Designing a nanobody against the molybdopterin synthase sulfur carrier subunit

Our target is the molybdopterin synthase sulfur carrier subunit from the Bacteroidota/Chlorobiota group.

Here is the target's sequence: MATIQIPTPLRKYTNQQSKIEVQENNVEKAIQQLVSEYPEIKENLLDENGNIRSYINVFVGDNNIKSLDKEQTVIKEHDLVNIVPAIAGGSHYYQPCIEC

And here is the starting nanobody: QVQLQESGGGLVQPGGSLRLSCAASGTSVYNKPLGWYRQAPGKERELVASILFHDITMYAESVEGRFTISRDNVKNTLYLQMNSLKPEDTAMYYCRDLDSGSWGQGTQVTVSS

Folding the sequences together gives this model.
Amino acid sequence: MATIQIPTPLRKYTNQQSKIEVQENNVEKAIQQLVSEYPEIKENLLDENGNIRSYINVFVGDNNIKSLDKEQTVIKEHDLVNIVPAIAGGSHYYQPCIEC
Amino acid sequence: QVQLQESGGGLVQPGGSLRLSCAASGTSVYNKPLGWYRQAPGKERELVASILFHDITMYAESVEGRFTISRDNVKNTLYLQMNSLKPEDTAMYYCRDLDSGSWGQGTQVTVSS
Repeated sequence: MATIQIPTPLRKYTNQQSKIEVQENNVEKAIQQLVSEYPEIKENLLDENGNIRSYINVFVGDNNIKSLDKEQTVIKEHDLVNIVPAIAGGSHYYQPCIEC
Repeated sequence: QVQLQESGGGLVQPGGSLRLSCAASGTSVYNKPLGWYRQAPGKERELVASILFHDITMYAESVEGRFTISRDNVKNTLYLQMNSLKPEDTAMYYCRDLDSGSWGQGTQVTVSS
């Protein structure tokens, strides 16, 4: 199983869980599984066409999927998929305090 | 056309407070993904705070606990309340519509004794 890490402000939609296990083999399907299980998170992750919103960044390990196969990026067992909203236009990003 | 106008910047002493405003026209601030960014001299533009759908807020670690993002749907305005200001907060501050990518023109905040 791979793991989706939920950003702190969205954890209220995942029963306070910081990590959700998924069995899908790419980013698109993994996010669709997440949204299916936790429908309230959908509006903040996906637009009305089902595409990942442009200000949402998704990483597989340390790599932004924009530098890989985007939504079709393969995920393997034990991969960490990190969802990071609203990163500035550079390569820098900030994570809220995950454990606070 | 979406237009964003920042105001409320200025010169303030360390430990002081300012409230920035971003007046929107051509769109509503209601339940929209909006953010505040800043750019210090010689640095890249960085996210300071964002407010997403259902008023989900996020903050840069450097401002957590000191800054508060909010919106007033009646005045159609996004706010950034900045408390306990430090010289490191000196920057041009911009509001942004995160969906469209549109930027405001910026307001200068200078924190100096």

Every structure here is computed, and every statement about binding is inferred from those structures, with nothing measured.

Numbering straight along each chain, we begin with three changes to the binder: Pro33Gly, Leu52Phe and Phe53Tyr. Pro33, in the CDR1 loop, and Leu52, in CDR2, both rest against the target's Tyr55. Phe53 lies against the target's Glu43, Asn44 and Arg53, with a backbone hydrogen bond to Asn44. This mutant should bind less tightly than the starting nanobody, which remains our working design. It has no reliable predicted position on the target, so we can only suspect that flexible glycine loosens CDR1 or that the larger side chains crowd CDR2.

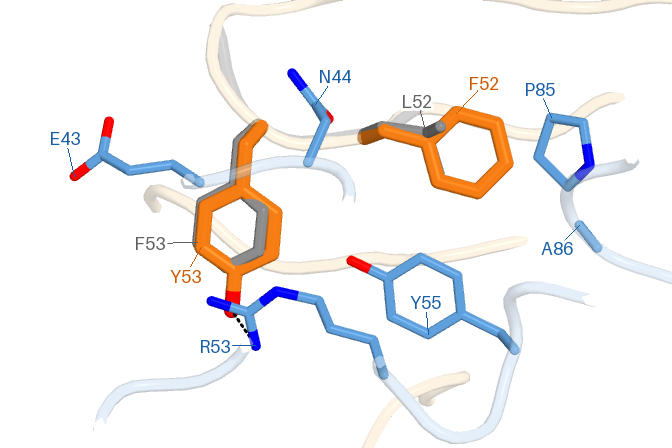
Phe53Tyr and Leu52Phe, with old side chains in gray, new ones in orange, and target residues including Glu43, Asn44, Arg53 and Tyr55 in blue. In every panel, a dashed line is a polar contact in that particular model; a bond that most other predictions lack is treated as absent in the text.

Next come Leu52Asn and, in CDR3, Leu98Ile. Both leucines touch the target's Tyr55. The predicted effect on binding is strongly unfavorable. No dependable complex emerges, but polar asparagine may be a poor substitute beside an aromatic ring, and isoleucine's different branching may also matter.

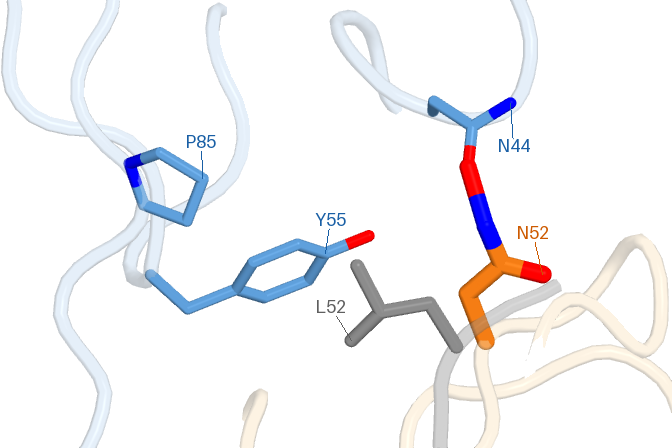
Leu52Asn with the target's Asn44, Tyr55 and Pro85.

Now take Pro33Met with Phe53Tyr, replacing the proline on the target's Tyr55 and the ring against its Glu43, Asn44 and Arg53. The model suggests that this leaves affinity far lower than before, and it cannot place the binder with confidence. Phe53Tyr has now appeared twice, each time alongside loss of the proline, so we cannot separate their effects.

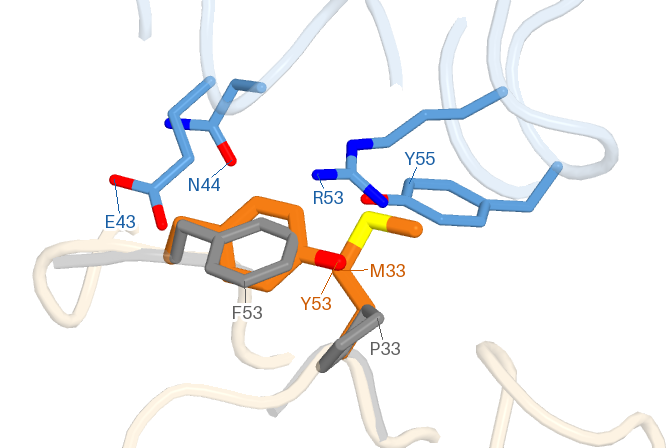
Phe53Tyr and Pro33Met, overlaid on the earlier design's pose, with the target's Glu43, Asn44, Arg53 and Tyr55.

Our next design combines Ile56Val, Met58Val and Asp99Glu. In CDR2, Ile56 touches the target's helical residues Pro9, Leu10, Lys12 and Tyr13, and Met58 touches its Pro9 and Pro85. In CDR3, Asp99 forms a salt bridge with the target's Arg53. This mutant should bind more tightly, and it becomes the working design. Val56 keeps those neighbors except Lys12, Val58 still meets both prolines, and Glu99 preserves the salt bridge. Compact valines may fit this nonpolar patch more easily, or the longer acid may reach the arginine more comfortably.

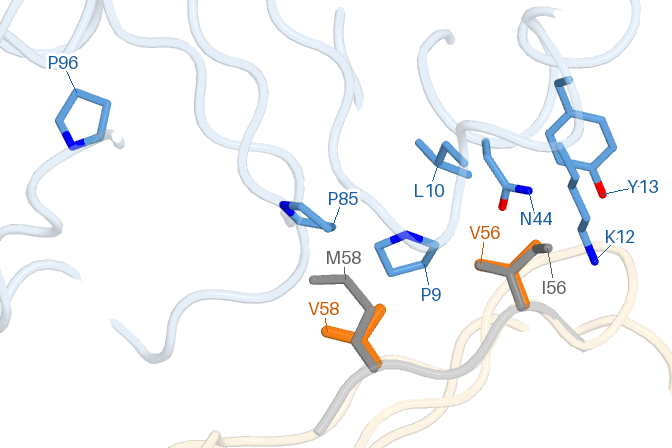
Ile56Val and Met58Val with target residues including Pro9, Leu10, Lys12, Tyr13 and Pro85.

From there we try Leu52Met, Val56Phe and Leu98Ser. The leucines contact the target's Tyr55, and Val56 sits on its Pro9, Leu10 and Tyr13. The computed effect on binding is very unfavorable. The binder's placement is uncertain, but phenylalanine may be too large against the helix, and serine gives up much of leucine's nonpolar surface.

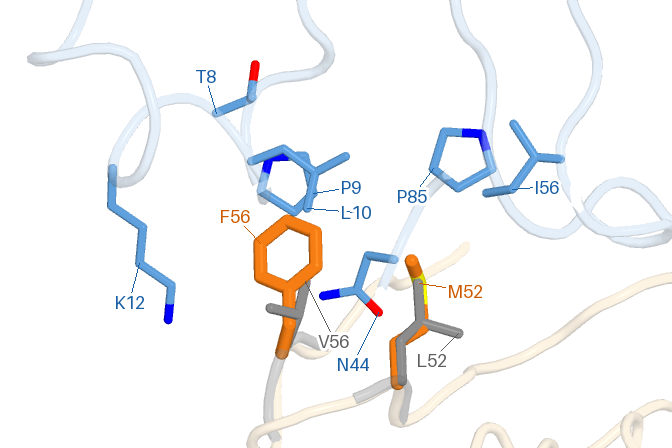
Val56Phe and Leu52Met, superimposed on the earlier design's pose, with target residues including Pro9, Leu10, Asn44 and Pro85.

Consider Val56Tyr, Val58Ala and Glu99Asp. The valines cover the target's Pro9, Leu10, Tyr13 and Pro85 between them, and Glu99 pairs with its Arg53. The model puts affinity far below that of the working design and offers no trustworthy arrangement. Aspartate made the salt bridge in the starting nanobody, so suspicion falls more on the bulky tyrosine or the small alanine.

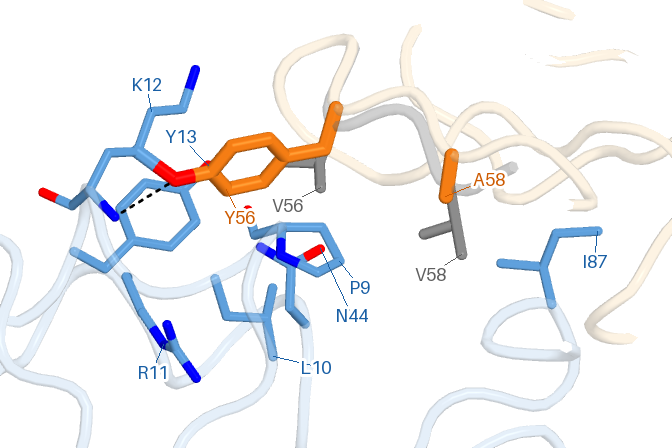
Val56Tyr and Val58Ala with target residues including Pro9, Leu10, Lys12 and Tyr13.

Now we pair Val58Ala with Leu98Phe. Val58 touches the target's Pro9 and Pro85, and Leu98 its Tyr55. This mutant should bind much less tightly than the working design. Here we can read the contacts: Ala58 keeps Pro9 but loses Pro85, while Phe98 still meets Tyr55. Alanine seems too short to span both prolines, although the new ring may carry a cost of its own.

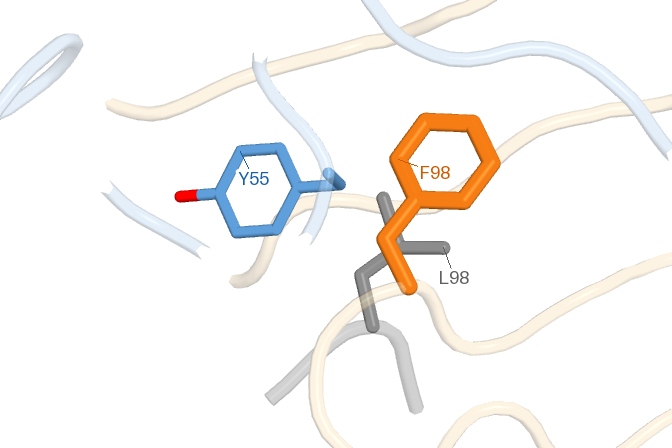
Leu98Phe with the target's Tyr55.

The next changes are Pro33Asp, Ser50His and Phe53Thr. Pro33 rests on the target's Tyr55, Ser50 in CDR2 just grazes its Ala86, and Phe53 covers its Glu43, Asn44 and Arg53. The predicted effect on binding is sharply unfavorable. With no convincing complex to inspect, we can only infer causes, such as a charge against the tyrosine ring, crowding by histidine, or the loss of phenylalanine's broad face.

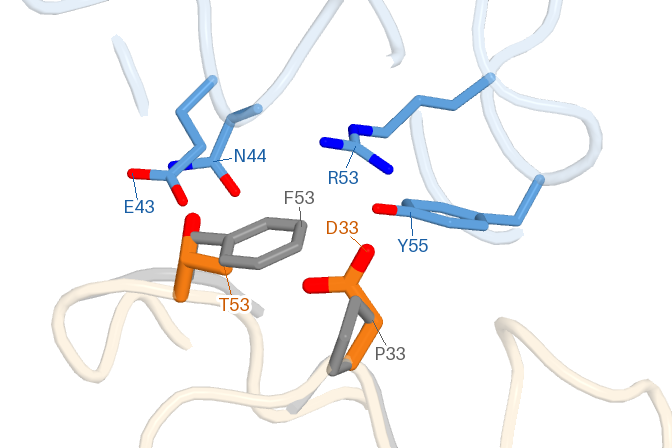
Phe53Thr and Pro33Asp, placed on the earlier design's pose, with the target's Glu43, Asn44, Arg53 and Tyr55.

What about Ser50Tyr with Leu98Tyr? The serine brushes the target's Ala86, and the leucine leans on its Tyr55. The model suggests that affinity ends up far lower, and it finds no settled way to dock the binder. Both changes add bulk, and there may be too little room for it.

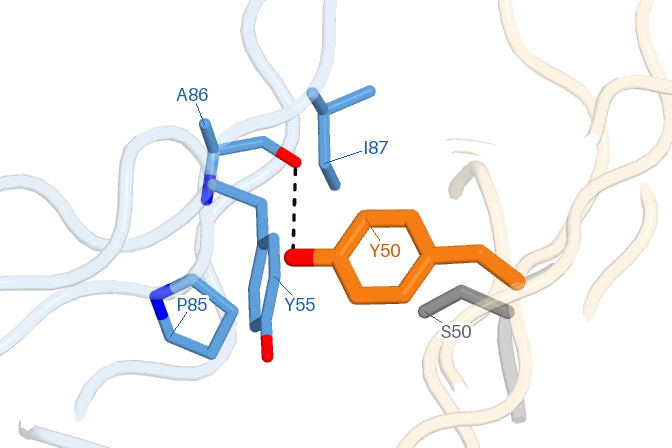
Ser50Tyr with the target's Tyr55, Pro85, Ala86 and Ile87.

We turn to His54Tyr with Leu98Phe. His54, in CDR2, hydrogen bonds to the target's Glu43, while Leu98 contacts its Tyr55. This mutant should bind less tightly than the working design. Tyr54 both hydrogen bonds to Glu43 and lies against it, and Phe98 retains Tyr55, but the binder shifts on the target. The contacts alone do not explain the loss, though every design with a ring at binder position 98 has fared worse.

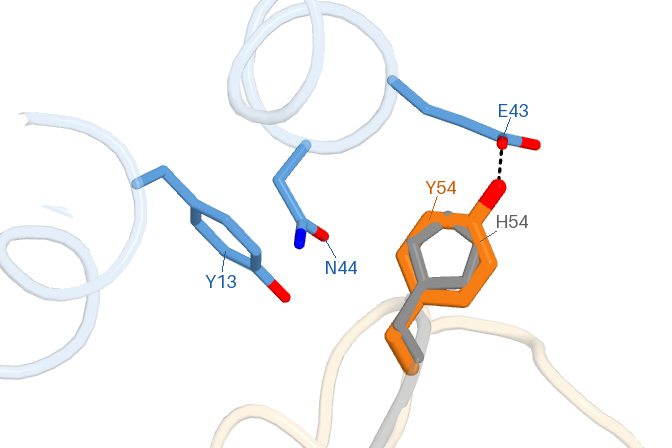
His54Tyr with the target's Tyr13, Glu43 and Asn44.

Next are Phe53Arg, Val56Thr and Val58Ile, all in CDR2. Phe53 meets the target's Glu43, Asn44 and Arg53, and the valines occupy the patch around its Pro9. The expected effect on binding is heavily unfavorable, and the binder's position is unresolved. The new arginine may be repelled by the target's Arg53, and threonine brings a hydroxyl to a largely nonpolar site. Isoleucine's share is unknown.

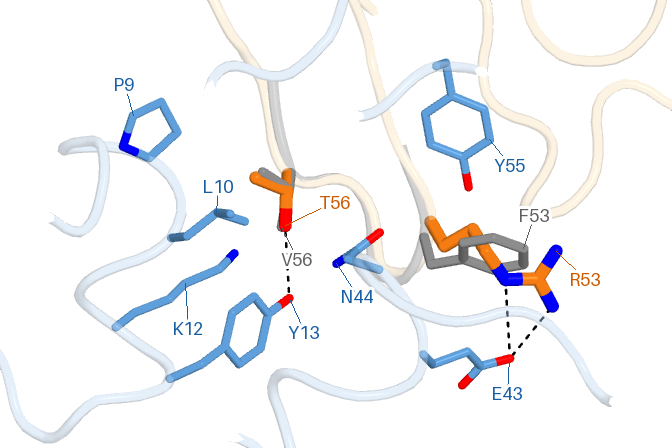
Phe53Arg and Val56Thr with target residues including Pro9, Leu10, Tyr13, Glu43 and Asn44.

Now try Leu52Asn with Val58Lys, where the leucine touches the target's Tyr55 and the valine its Pro9 and Pro85. The model points to much lower affinity than before, again without a reliable complex. A plausible reason is that burying an amide or a charge against these rings strips away water and offers little in return.

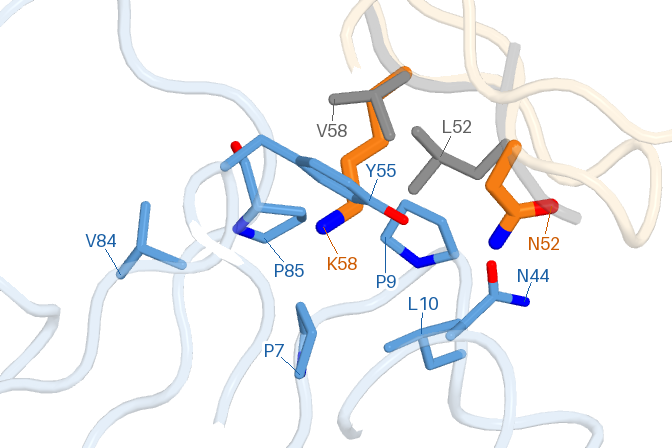
Leu52Asn and Val58Lys, overlaid on the earlier design's pose, with target residues including Pro9, Tyr55 and Pro85.

Our next design carries His54Phe and Gly101Asp. His54 makes the hydrogen bond to the target's Glu43, and Gly101, in CDR3, has no lasting contact with the target. This mutant should bind much more tightly, and it becomes the working design. Phe54 gives up the hydrogen bond and lies against Glu43, while Asp101 makes no consistent contact. Elsewhere, the binder's framework residue Tyr37 gains a hydrogen bond to the backbone of the target's Ala86.

The ring may suit the carbon stem of the glutamate and let the binder seat better. Tyrosine made a similar contact in a design that lost ground, but it had a hydroxyl and came with Leu98Phe. Asp101 could also act indirectly through its loop, so neither change gets sole credit.

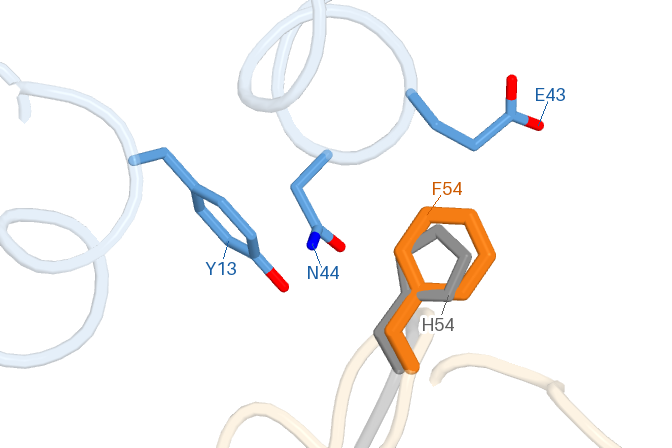
His54Phe with the target's Tyr13, Glu43 and Asn44.

On that background come Thr57Val and Tyr59Arg, both in CDR2. Thr57 only skims the target's Pro9, and Tyr59 has no regular partner on the target. The predicted effect on binding is favorable, and both changes join the working design. Val57 still just brushes Pro9, and Arg59 finds no stable partner, so the contacts do not explain the gain. An effect on the shape of CDR2 is one possibility.

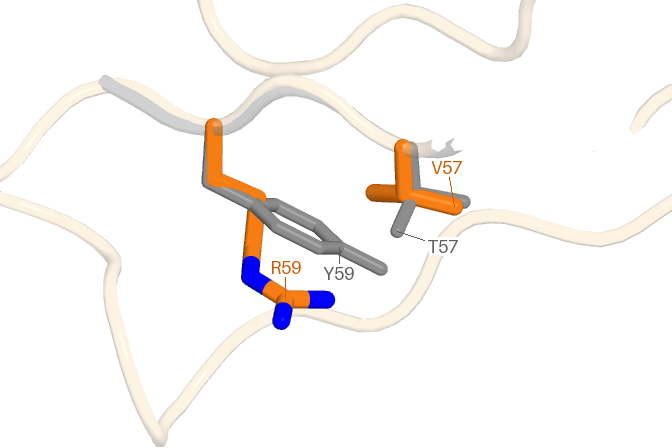
Thr57Val and Tyr59Arg, with no target residue near enough to be drawn.

Now take Phe53Arg with Val58Phe. Phe53 rests on the target's Glu43, Asn44 and Arg53, and Val58 on its Pro9 and Pro85. The model suggests that this leaves affinity far lower than before. The new arginine forms a salt bridge with the target's Glu43 but sits close to the target's own Arg53. Phe58 spreads across the target's Pro7, Pro9, Leu10, Pro85 and Ile98. The binder's Leu52 picks up contacts with the target's Tyr55 and Pro85, and the binder's Arg96 hydrogen bonds to the backbone of the target's Ile87. Charge repulsion, the lost ring or crowding at position 58 may outweigh all these additions.

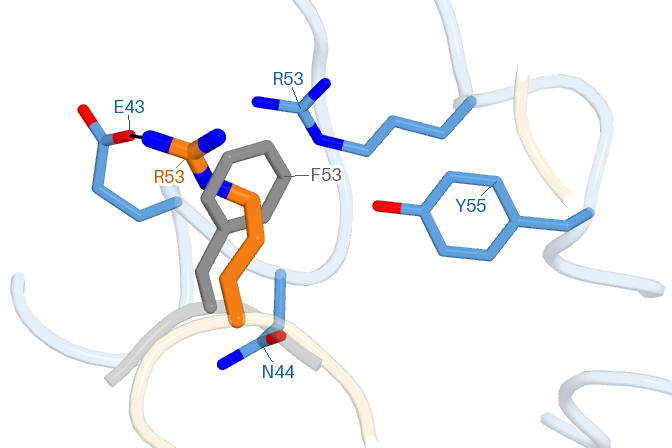
Phe53Arg with the target's Glu43, Asn44, Arg53 and Tyr55.

We also pair Phe53Arg with Val29Ile. Val29, in CDR1, has no persistent target contact, while Phe53 has its familiar target neighbors, Glu43, Asn44 and Arg53. This mutant should bind less tightly than the working design. Ile29 makes no lasting contact, and the binder's Leu52 and Arg96 again reach the target's Tyr55 and Ile87, respectively. The new arginine keeps the backbone hydrogen bond to Asn44, but it loses the ring's packing and lies near the target's Arg53, which makes it the likelier cause.

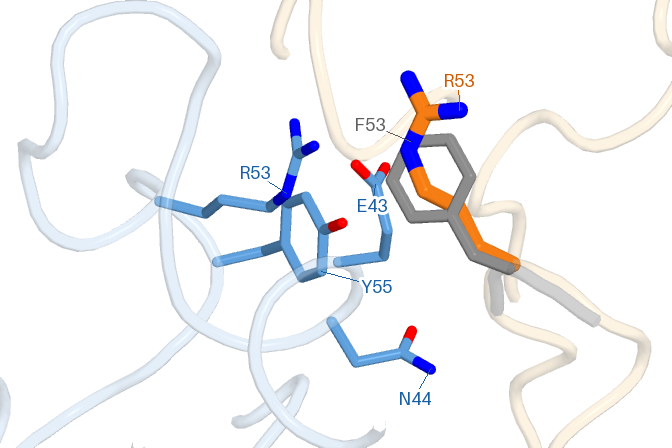
Phe53Arg shown alongside the target's Glu43, Asn44, Arg53 and Tyr55.

The best design overall carries His54Phe, Ile56Val, Thr57Val, Met58Val, Tyr59Arg, Asp99Glu and Gly101Asp. Its interface is modelled with confidence, and it is predicted to bind far better than the starting nanobody.

Here is its sequence: QVQLQESGGGLVQPGGSLRLSCAASGTSVYNKPLGWYRQAPGKERELVASILFFDVVVRAESVEGRFTISRDNVKNTLYLQMNSLKPEDTAMYYCRDLESDSWGQGTQVTVSS

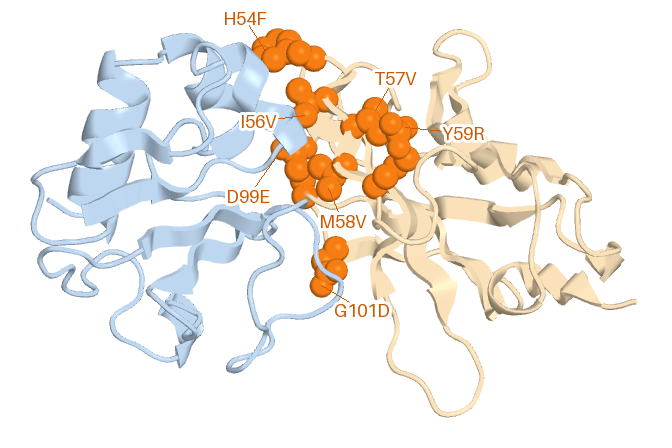
The whole final complex, with the target in pale blue, the binder in pale orange, and side chains that differ from the start as orange spheres.

So what does this target want from a binder? The changes always come in groups, so our answers for single positions are inferences. In CDR2, the predictions favor phenylalanine at 53 against the target's Glu43, Asn44 and Arg53, and another at 54 against Glu43. They favor compact nonpolar side chains at 56 and 58, where valines cover the target's Pro9, Leu10, Tyr13 and Pro85.

Beyond that loop, they favor keeping the binder's Pro33 and Leu98 on the target's Tyr55, an acid at 99 facing its Arg53, and the framework's Tyr37 and Leu47 beside its Ala86. The binder's Val57, Arg59 and Asp101 accompany predicted gains with little or no direct contact. The predictions argue against a positive charge at binder position 53, rings at 50, 56, 58 or 98, a side chain as short as alanine at 58, and polar replacements for the nonpolar residues that meet the target's tyrosines and prolines.